A lysine stood out at this site on ribosome-binding factor A from Atribacterota: a long, charged side chain just ahead of a run of hydrophobic residues on one helix.

Target sequence: MKSYRSQRLAELIKREIATMVLSDAADPRIKRMTITHVNITPDLKIARIFVTFPGNKNEVEESFQALLKASRFIRSHISQNIRIRYMPEIEFIYDTSLEKAYQVIDLINQIGRKNGS

Starting minibinder, 63 residues: GPTFPDALQEIYRKIAKLTKAQKREMRDAVRQLNADDLADGGLGGSAAYNAEMRAEIEAVLSQ

In silico complex, binder last:
Amino acid sequence: MKSYRSQRLAELIKREIATMVLSDAADPRIKRMTITHVNITPDLKIARIFVTFPGNKNEVEESFQALLKASRFIRSHISQNIRIRYMPEIEFIYDTSLEKAYQVIDLINQIGRKNGS
Amino acid sequence: GPTFPDALQEIYRKIAKLTKAQKREMRDAVRQLNADDLADGGLGGSAAYNAEMRAEIEAVLSQ
Repeated sequence: MKSYRSQRLAELIKREIATMVLSDAADPRIKRMTITHVNITPDLKIARIFVTFPGNKNEVEESFQALLKASRFIRSHISQNIRIRYMPEIEFIYDTSLEKAYQVIDLINQIGRKNGS
Repeated sequence: GPTFPDALQEIYRKIAKLTKAQKREMRDAVRQLNADDLADGGLGGSAAYNAEMRAEIEAVLSQ
């Protein structure tokens, strides 16, 4: 069950990270990050931040690893700018939703070809 | 390039053109993709999110 508190906190966290990423101080490998959505557990203890990066597989991996290493700095920045009593733990998750949606499209095409022979 | 909403729109458009037999085959195949995703850790934990997307597709295929 999703609460109004968790939805509001997710929006605030997304906004603060987007602001930080646009700053000149952001690591160049992280600057190209796109936040697709933020999911917060109902108990408000964990914020899962879904992200994408442009580039090939190696570039995406480097960017995501840089993001993971910066997690403590990002959490601290958010805590300082969103006045909340208990800051949730931050988990960055690489969003594969577009890739997985195309797996479904490929499957539909494959079934259409097989049955339409 | 194409976006996630664009891909979803294409999925639903293509599903509408499937025969009943093709929809049944597609349901089984989508269930297998969900099982494979849950077994694969990958770069991150988006498997549950993708499984929700695929469960919704599976429900449409059952109509």

That lysine, target Lys100, began in a salt bridge with binder Asp37. The binder's first two helices covered the hydrophobic run from Ala101 to Ile111, while its third lay against Lys100. Each round made one swap in the parent, the best design so far. All structures and binding effects here were computed, and none was measured.

## Round 1: K14V

In the K14V variant, predicted recognition of the target was far poorer than in the parent. Lys14, on binder helix 1, had lain against target Ile105 and Ile108 and hydrogen-bonded to Asn109. Valine lacks that reach and polar tip, which may be why no reliable pose emerged in this background.

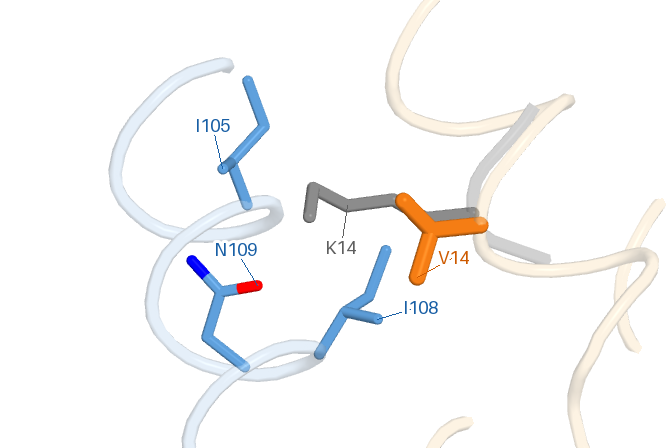
K14V laid onto the parent's pose, with the old side chain gray, the new one orange, and target Ile105, Ile108 and Asn109 blue. In every panel, a dashed line is a polar contact in that particular model; a bond that most other predictions lack is treated as absent in the text.

## Round 2: N50T

The computed affinity of N50T, set against the parent, came out about even. Asn50, on binder helix 3, had hydrogen-bonded to target Thr96 and touched Lys100. Threonine made no lasting contact, so those interactions seemed dispensable here. Asn50 stayed.

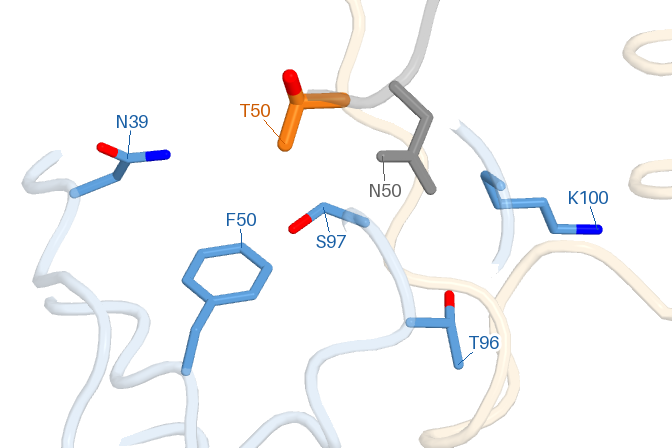
N50T with target Thr96, Ser97 and Lys100.

## Round 3: K14T

Modelled binding under K14T was severely impaired. As with valine, the binder could not be placed with confidence. Threonine has a hydroxyl, but was probably too short to replace lysine's bond to target Asn109.

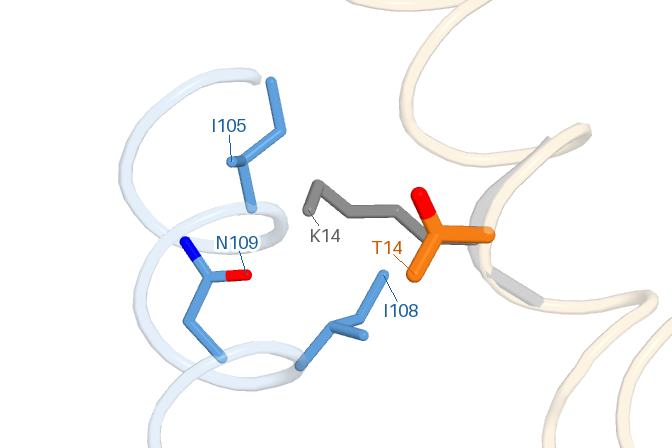
K14T laid onto the parent's pose, with target Ile105, Ile108 and Asn109.

## Round 4: R54E

R54E gave a binder predicted to bind about as strongly as the parent. Arg54, on helix 3, had leaned on target Lys100 and hydrogen-bonded to Gln103. Glutamate only grazed Lys100, forming no salt bridge despite its complementary charge, and was not kept.

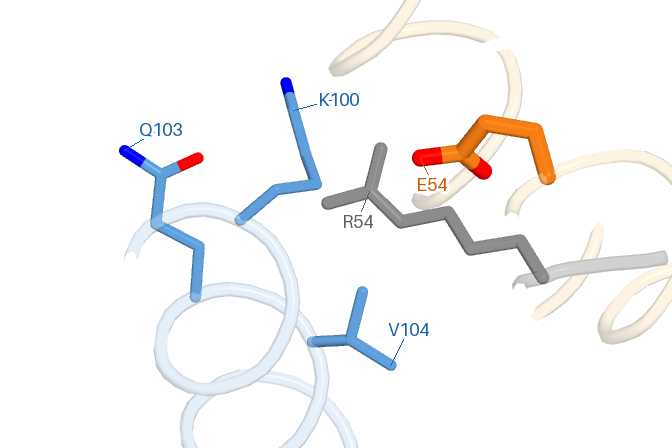
R54E with target Lys100, Gln103 and Val104.

## Round 5: E25Q

With E25Q, the target was expected to be held about equally tightly. On binder helix 2, glutamine kept the packing against target Ile111 but gave up the salt bridge to Lys114, suggesting that this charge pair added little. The parent stood.

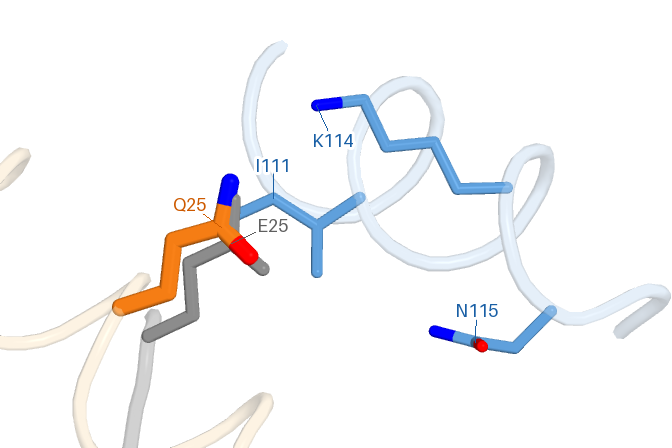
E25Q with target Ile111, Lys114 and Asn115.

## Round 6: D37P

D37P left predicted affinity diminished versus the parent. The salt bridge from binder helix 2 to target Lys100 disappeared, and the pose shifted. Either the lost charge or proline's constraint on the backbone could have been responsible.

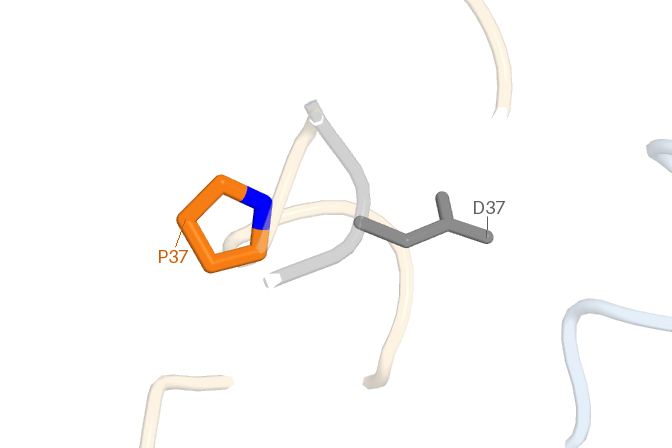
D37P, with the old binder laid onto the new pose and no target residue near enough to draw.

## Round 7: R54K

In the R54K variant, modelled recognition was far poorer than in the parent. Arginine's contacts with target Lys100 and Gln103 gave way to an uncertain pose. Since glutamate had lost the Gln103 bond harmlessly, the contacts did not explain this result.

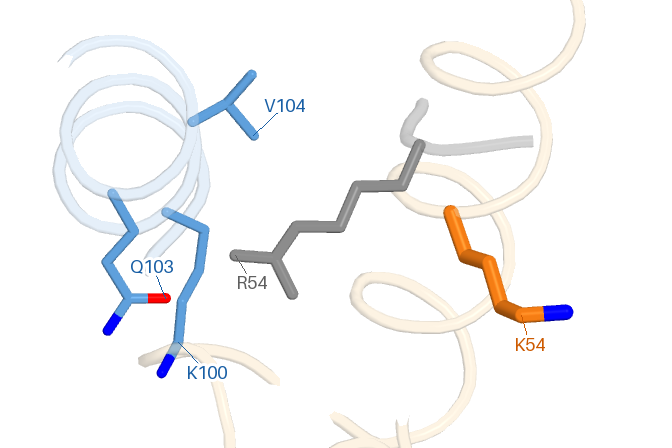
R54K laid onto the parent's pose, with target Lys100, Gln103 and Val104.

## Round 8: R54N

The predicted affinity of R54N came out ahead, and this variant became the parent. Asparagine still rested on target Lys100, without the Gln103 bond. Binder Asn50 gained a hydrogen bond to the backbone of target Thr96, while binder Glu25 lost its salt bridge. Perhaps the compact, neutral side chain let helix 3 settle differently.

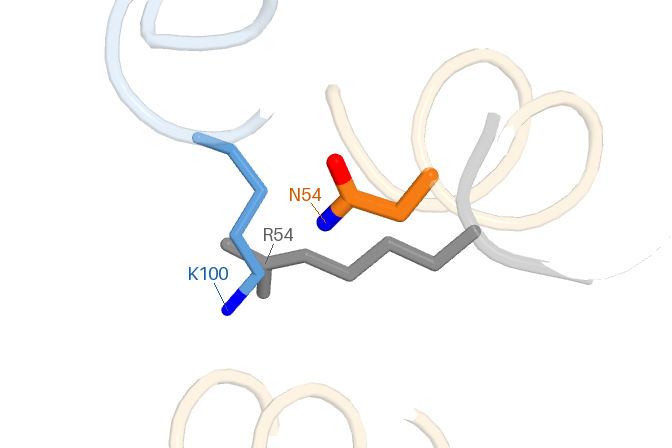
R54N with target Lys100, the old binder laid onto the new pose.

## Round 9: M26Y

Computed binding under M26Y was impaired. On binder helix 2, tyrosine met target Leu107, Ile108 and Ile111 just as methionine had, but distant packing on target Phe64, Tyr94 and Arg48 was lost. The rigid ring may have nudged the binder where flexible methionine had adapted.

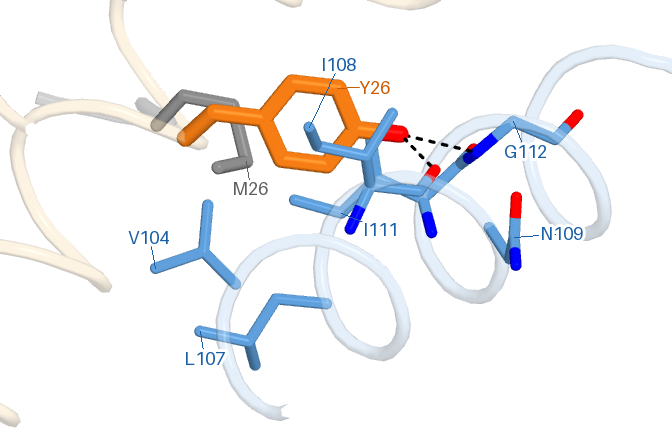
M26Y with target Leu107, Ile108 and Ile111.

## Round 10: E52P

E52P gave a binder predicted to bind more strongly, and the parent became R54N/E52P. Neither residue at this helix 3 position made lasting contact with the target, but neighbouring Met53 gained packing on target Phe50. Proline usually disturbs helices; here it may have helped indirectly by adjusting the backbone.

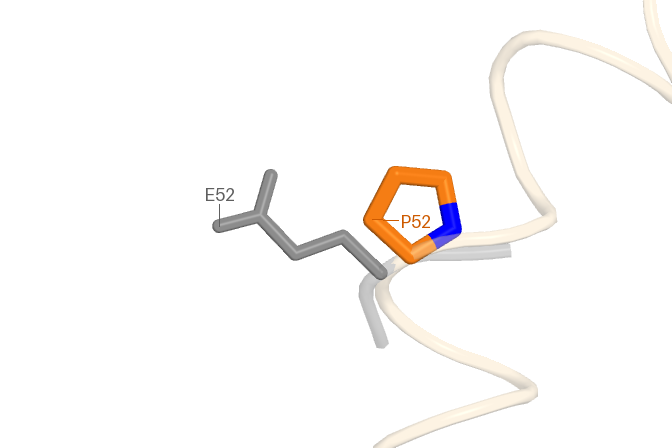
E52P, with no target residue near enough to draw.

## Round 11: K14F

With K14F, the target was expected to be held far more weakly. Phenylalanine touched only target Ile108, giving up Ile105 and the Asn109 hydrogen bond. Binder Leu18 also came off Ile108, possibly crowded out by the ring.

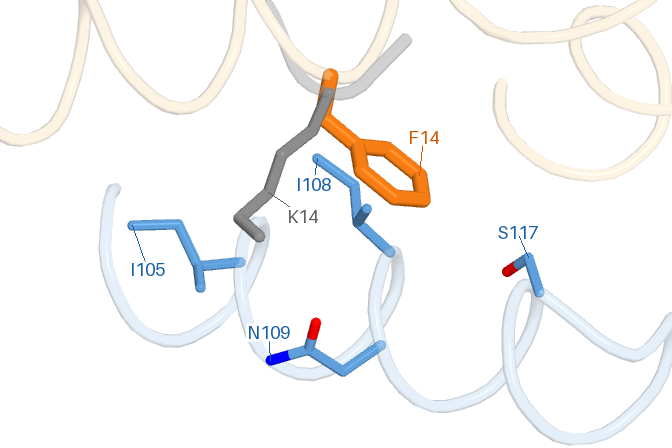
K14F with target Ile105, Ile108 and Asn109.

## Round 12: S46L

S46L left computed affinity greatly diminished. In this parent, Ser46 on helix 3 sat against target Tyr94 and hydrogen-bonded to its backbone. Leucine, unable to make that bond, met target Phe64 instead, apparently displacing binder Leu43.

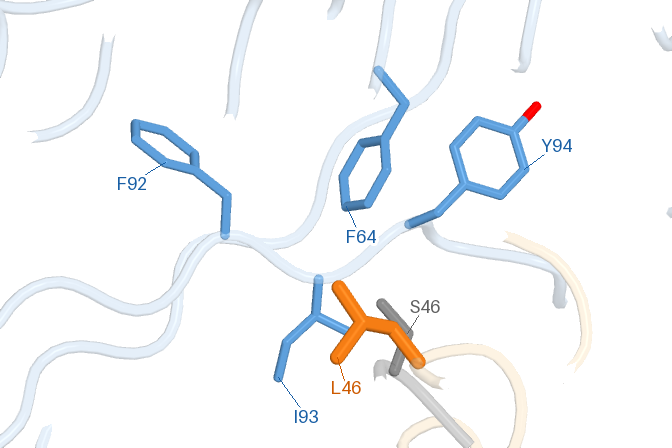
S46L with target Phe64, Ile93 and Tyr94.

## Round 13: E25N

In the E25N variant, predicted recognition was about equal to the parent's. The shorter side chain let go of target Ile111, while binder Leu18 picked it up, perhaps compensating. Glu25 stayed.

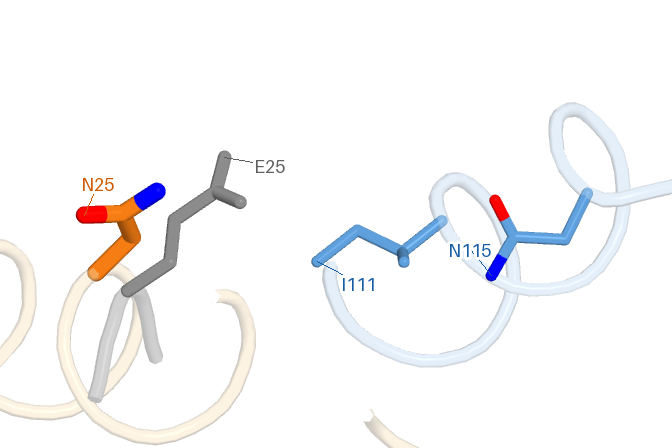
E25N with target Ile111 and Asn115.

## Round 14: S46M

The modelled affinity of S46M came out far behind the parent's. Methionine still touched target Tyr94 but lost the backbone bond, and binder Asn50 lost its own bonds to the backbone of Tyr94 and Thr96. Together with leucine, this suggested that the close approach depended on a small, polar side chain.

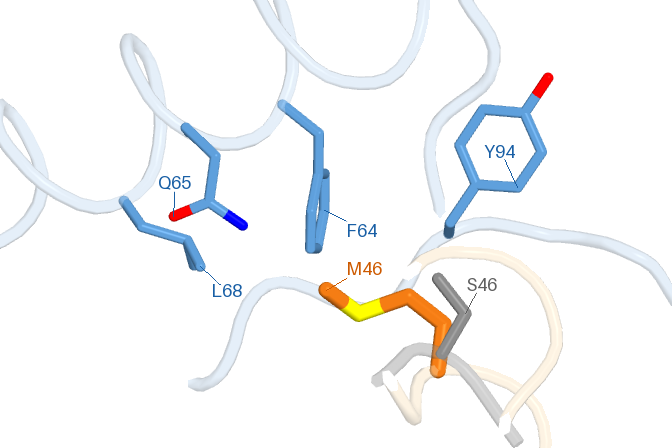
S46M with target Phe64, Leu68 and Tyr94, the old binder laid onto the new pose.

## Round 15: N54Y

Predicted binding under N54Y was roughly preserved. In this parent Asn54 only brushed target Lys100, and tyrosine merely skimmed Lys100, Gln103 and Val104. Binder Ser46 lost its backbone bond here too, so that loss alone need not be costly; new packing by binder Met26 and Leu33 may have offset it. Asn54 stayed.

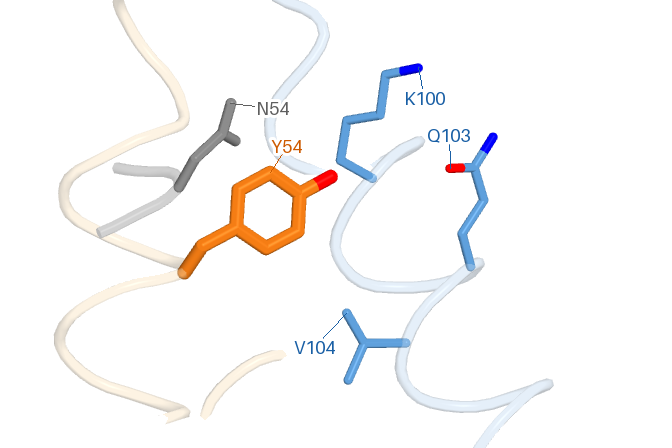
N54Y with target Lys100, Gln103 and Val104.

## Round 16: I11V

I11V gave a binder computed to bind more weakly than the parent. Ile11, on helix 1, nestled among target Ala101, Val104, Ile105 and Ile108. Valine, a carbon smaller, no longer reached Ile108 and probably underfilled this hydrophobic patch.

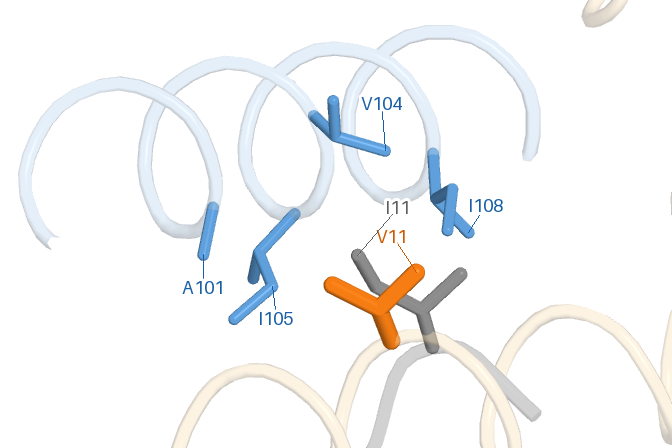
I11V with target Ala101, Val104, Ile105 and Ile108.

## Round 17: E10R

With E10R, the target was expected to be held about as tightly as before. On binder helix 1, arginine kept the contact with target Ile105 and added a hydrogen bond to Tyr102. Competition from water may have left that bond worth little, and the swap was not kept.

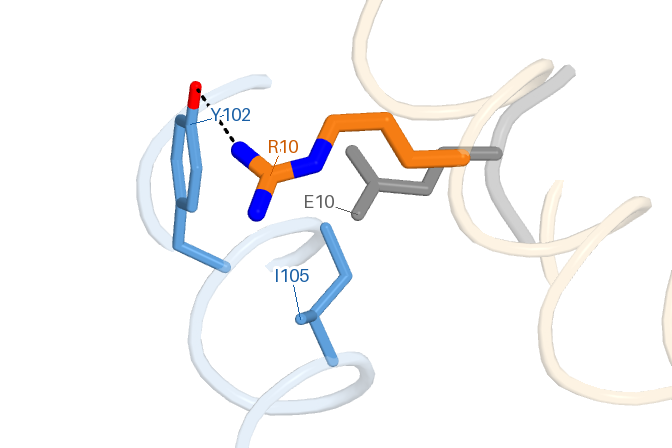
E10R with target Tyr102 and Ile105.

## Round 18: K14V

K14V, now made on R54N/E52P, left predicted affinity improved and was adopted. Valine retained only target Ile108, releasing Ile105 and Asn109, but binder Lys17 took over the Asn109 hydrogen bond and lay against Gly112. Binder Phe4 also gained target Leu98. The helix 3 swaps may have seated the binder so that this handover became possible, though neither was tested alone with valine.

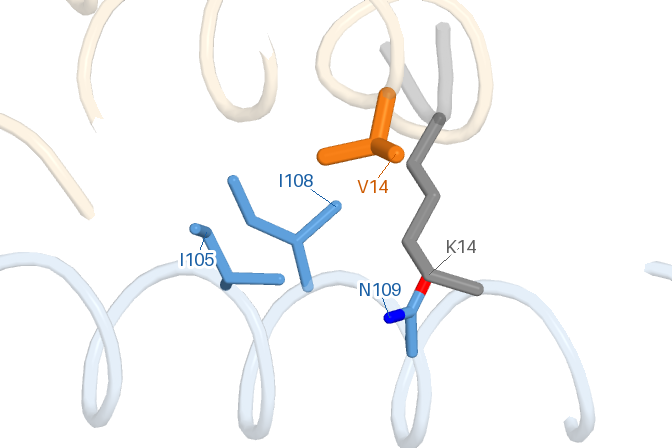
K14V with target Ile105, Ile108 and Asn109.

## What the target favored

The best design was K14V/E52P/R54N, with a confidently modelled interface and predicted binding far better than at the start.

Final sequence: GPTFPDALQEIYRVIAKLTKAQKREMRDAVRQLNADDLADGGLGGSAAYNAPMNAEIEAVLSQ

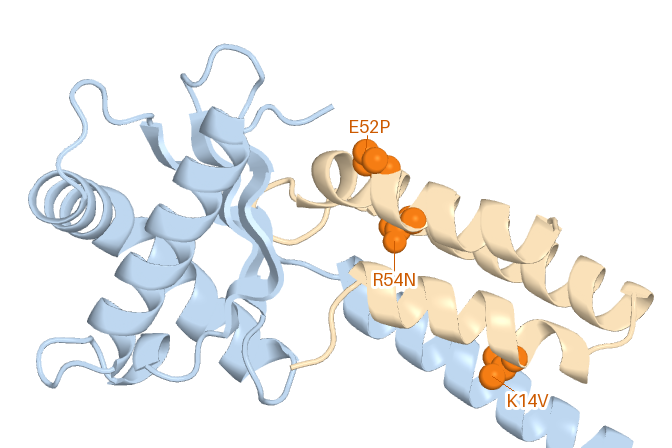
The final complex, target pale blue and binder pale orange, with the side chains of K14V/E52P/R54N as orange spheres.

The predictions favored a well-fitted hydrophobic face against the target helix, built from binder Phe4, Ile11, Val14, Leu18 and Met26. Isoleucine did better than valine at 11, and methionine better than tyrosine at 26. Valine at 14 paid off only in the later background, where Lys17 reached target Asn109.

Beside that face, they favored polar binder residues: a small Ser46 against the backbone of target Tyr94, and an acidic Asp37 paired with Lys100. Position 54 suited neutral asparagine or tyrosine, and proline helped at 52 without a steady contact of its own. Binder Tyr49 and Met53 covered the target's sheet around Phe50, though neither was varied. Positions 10, 25 and 50 tolerated the swaps tried, without gain.

The changes to avoid, by these predictions, were large hydrophobic side chains at 46, aromatic rings at 14 or 26, proline at 37, lysine at 54, and shortening Lys14 in the starting background.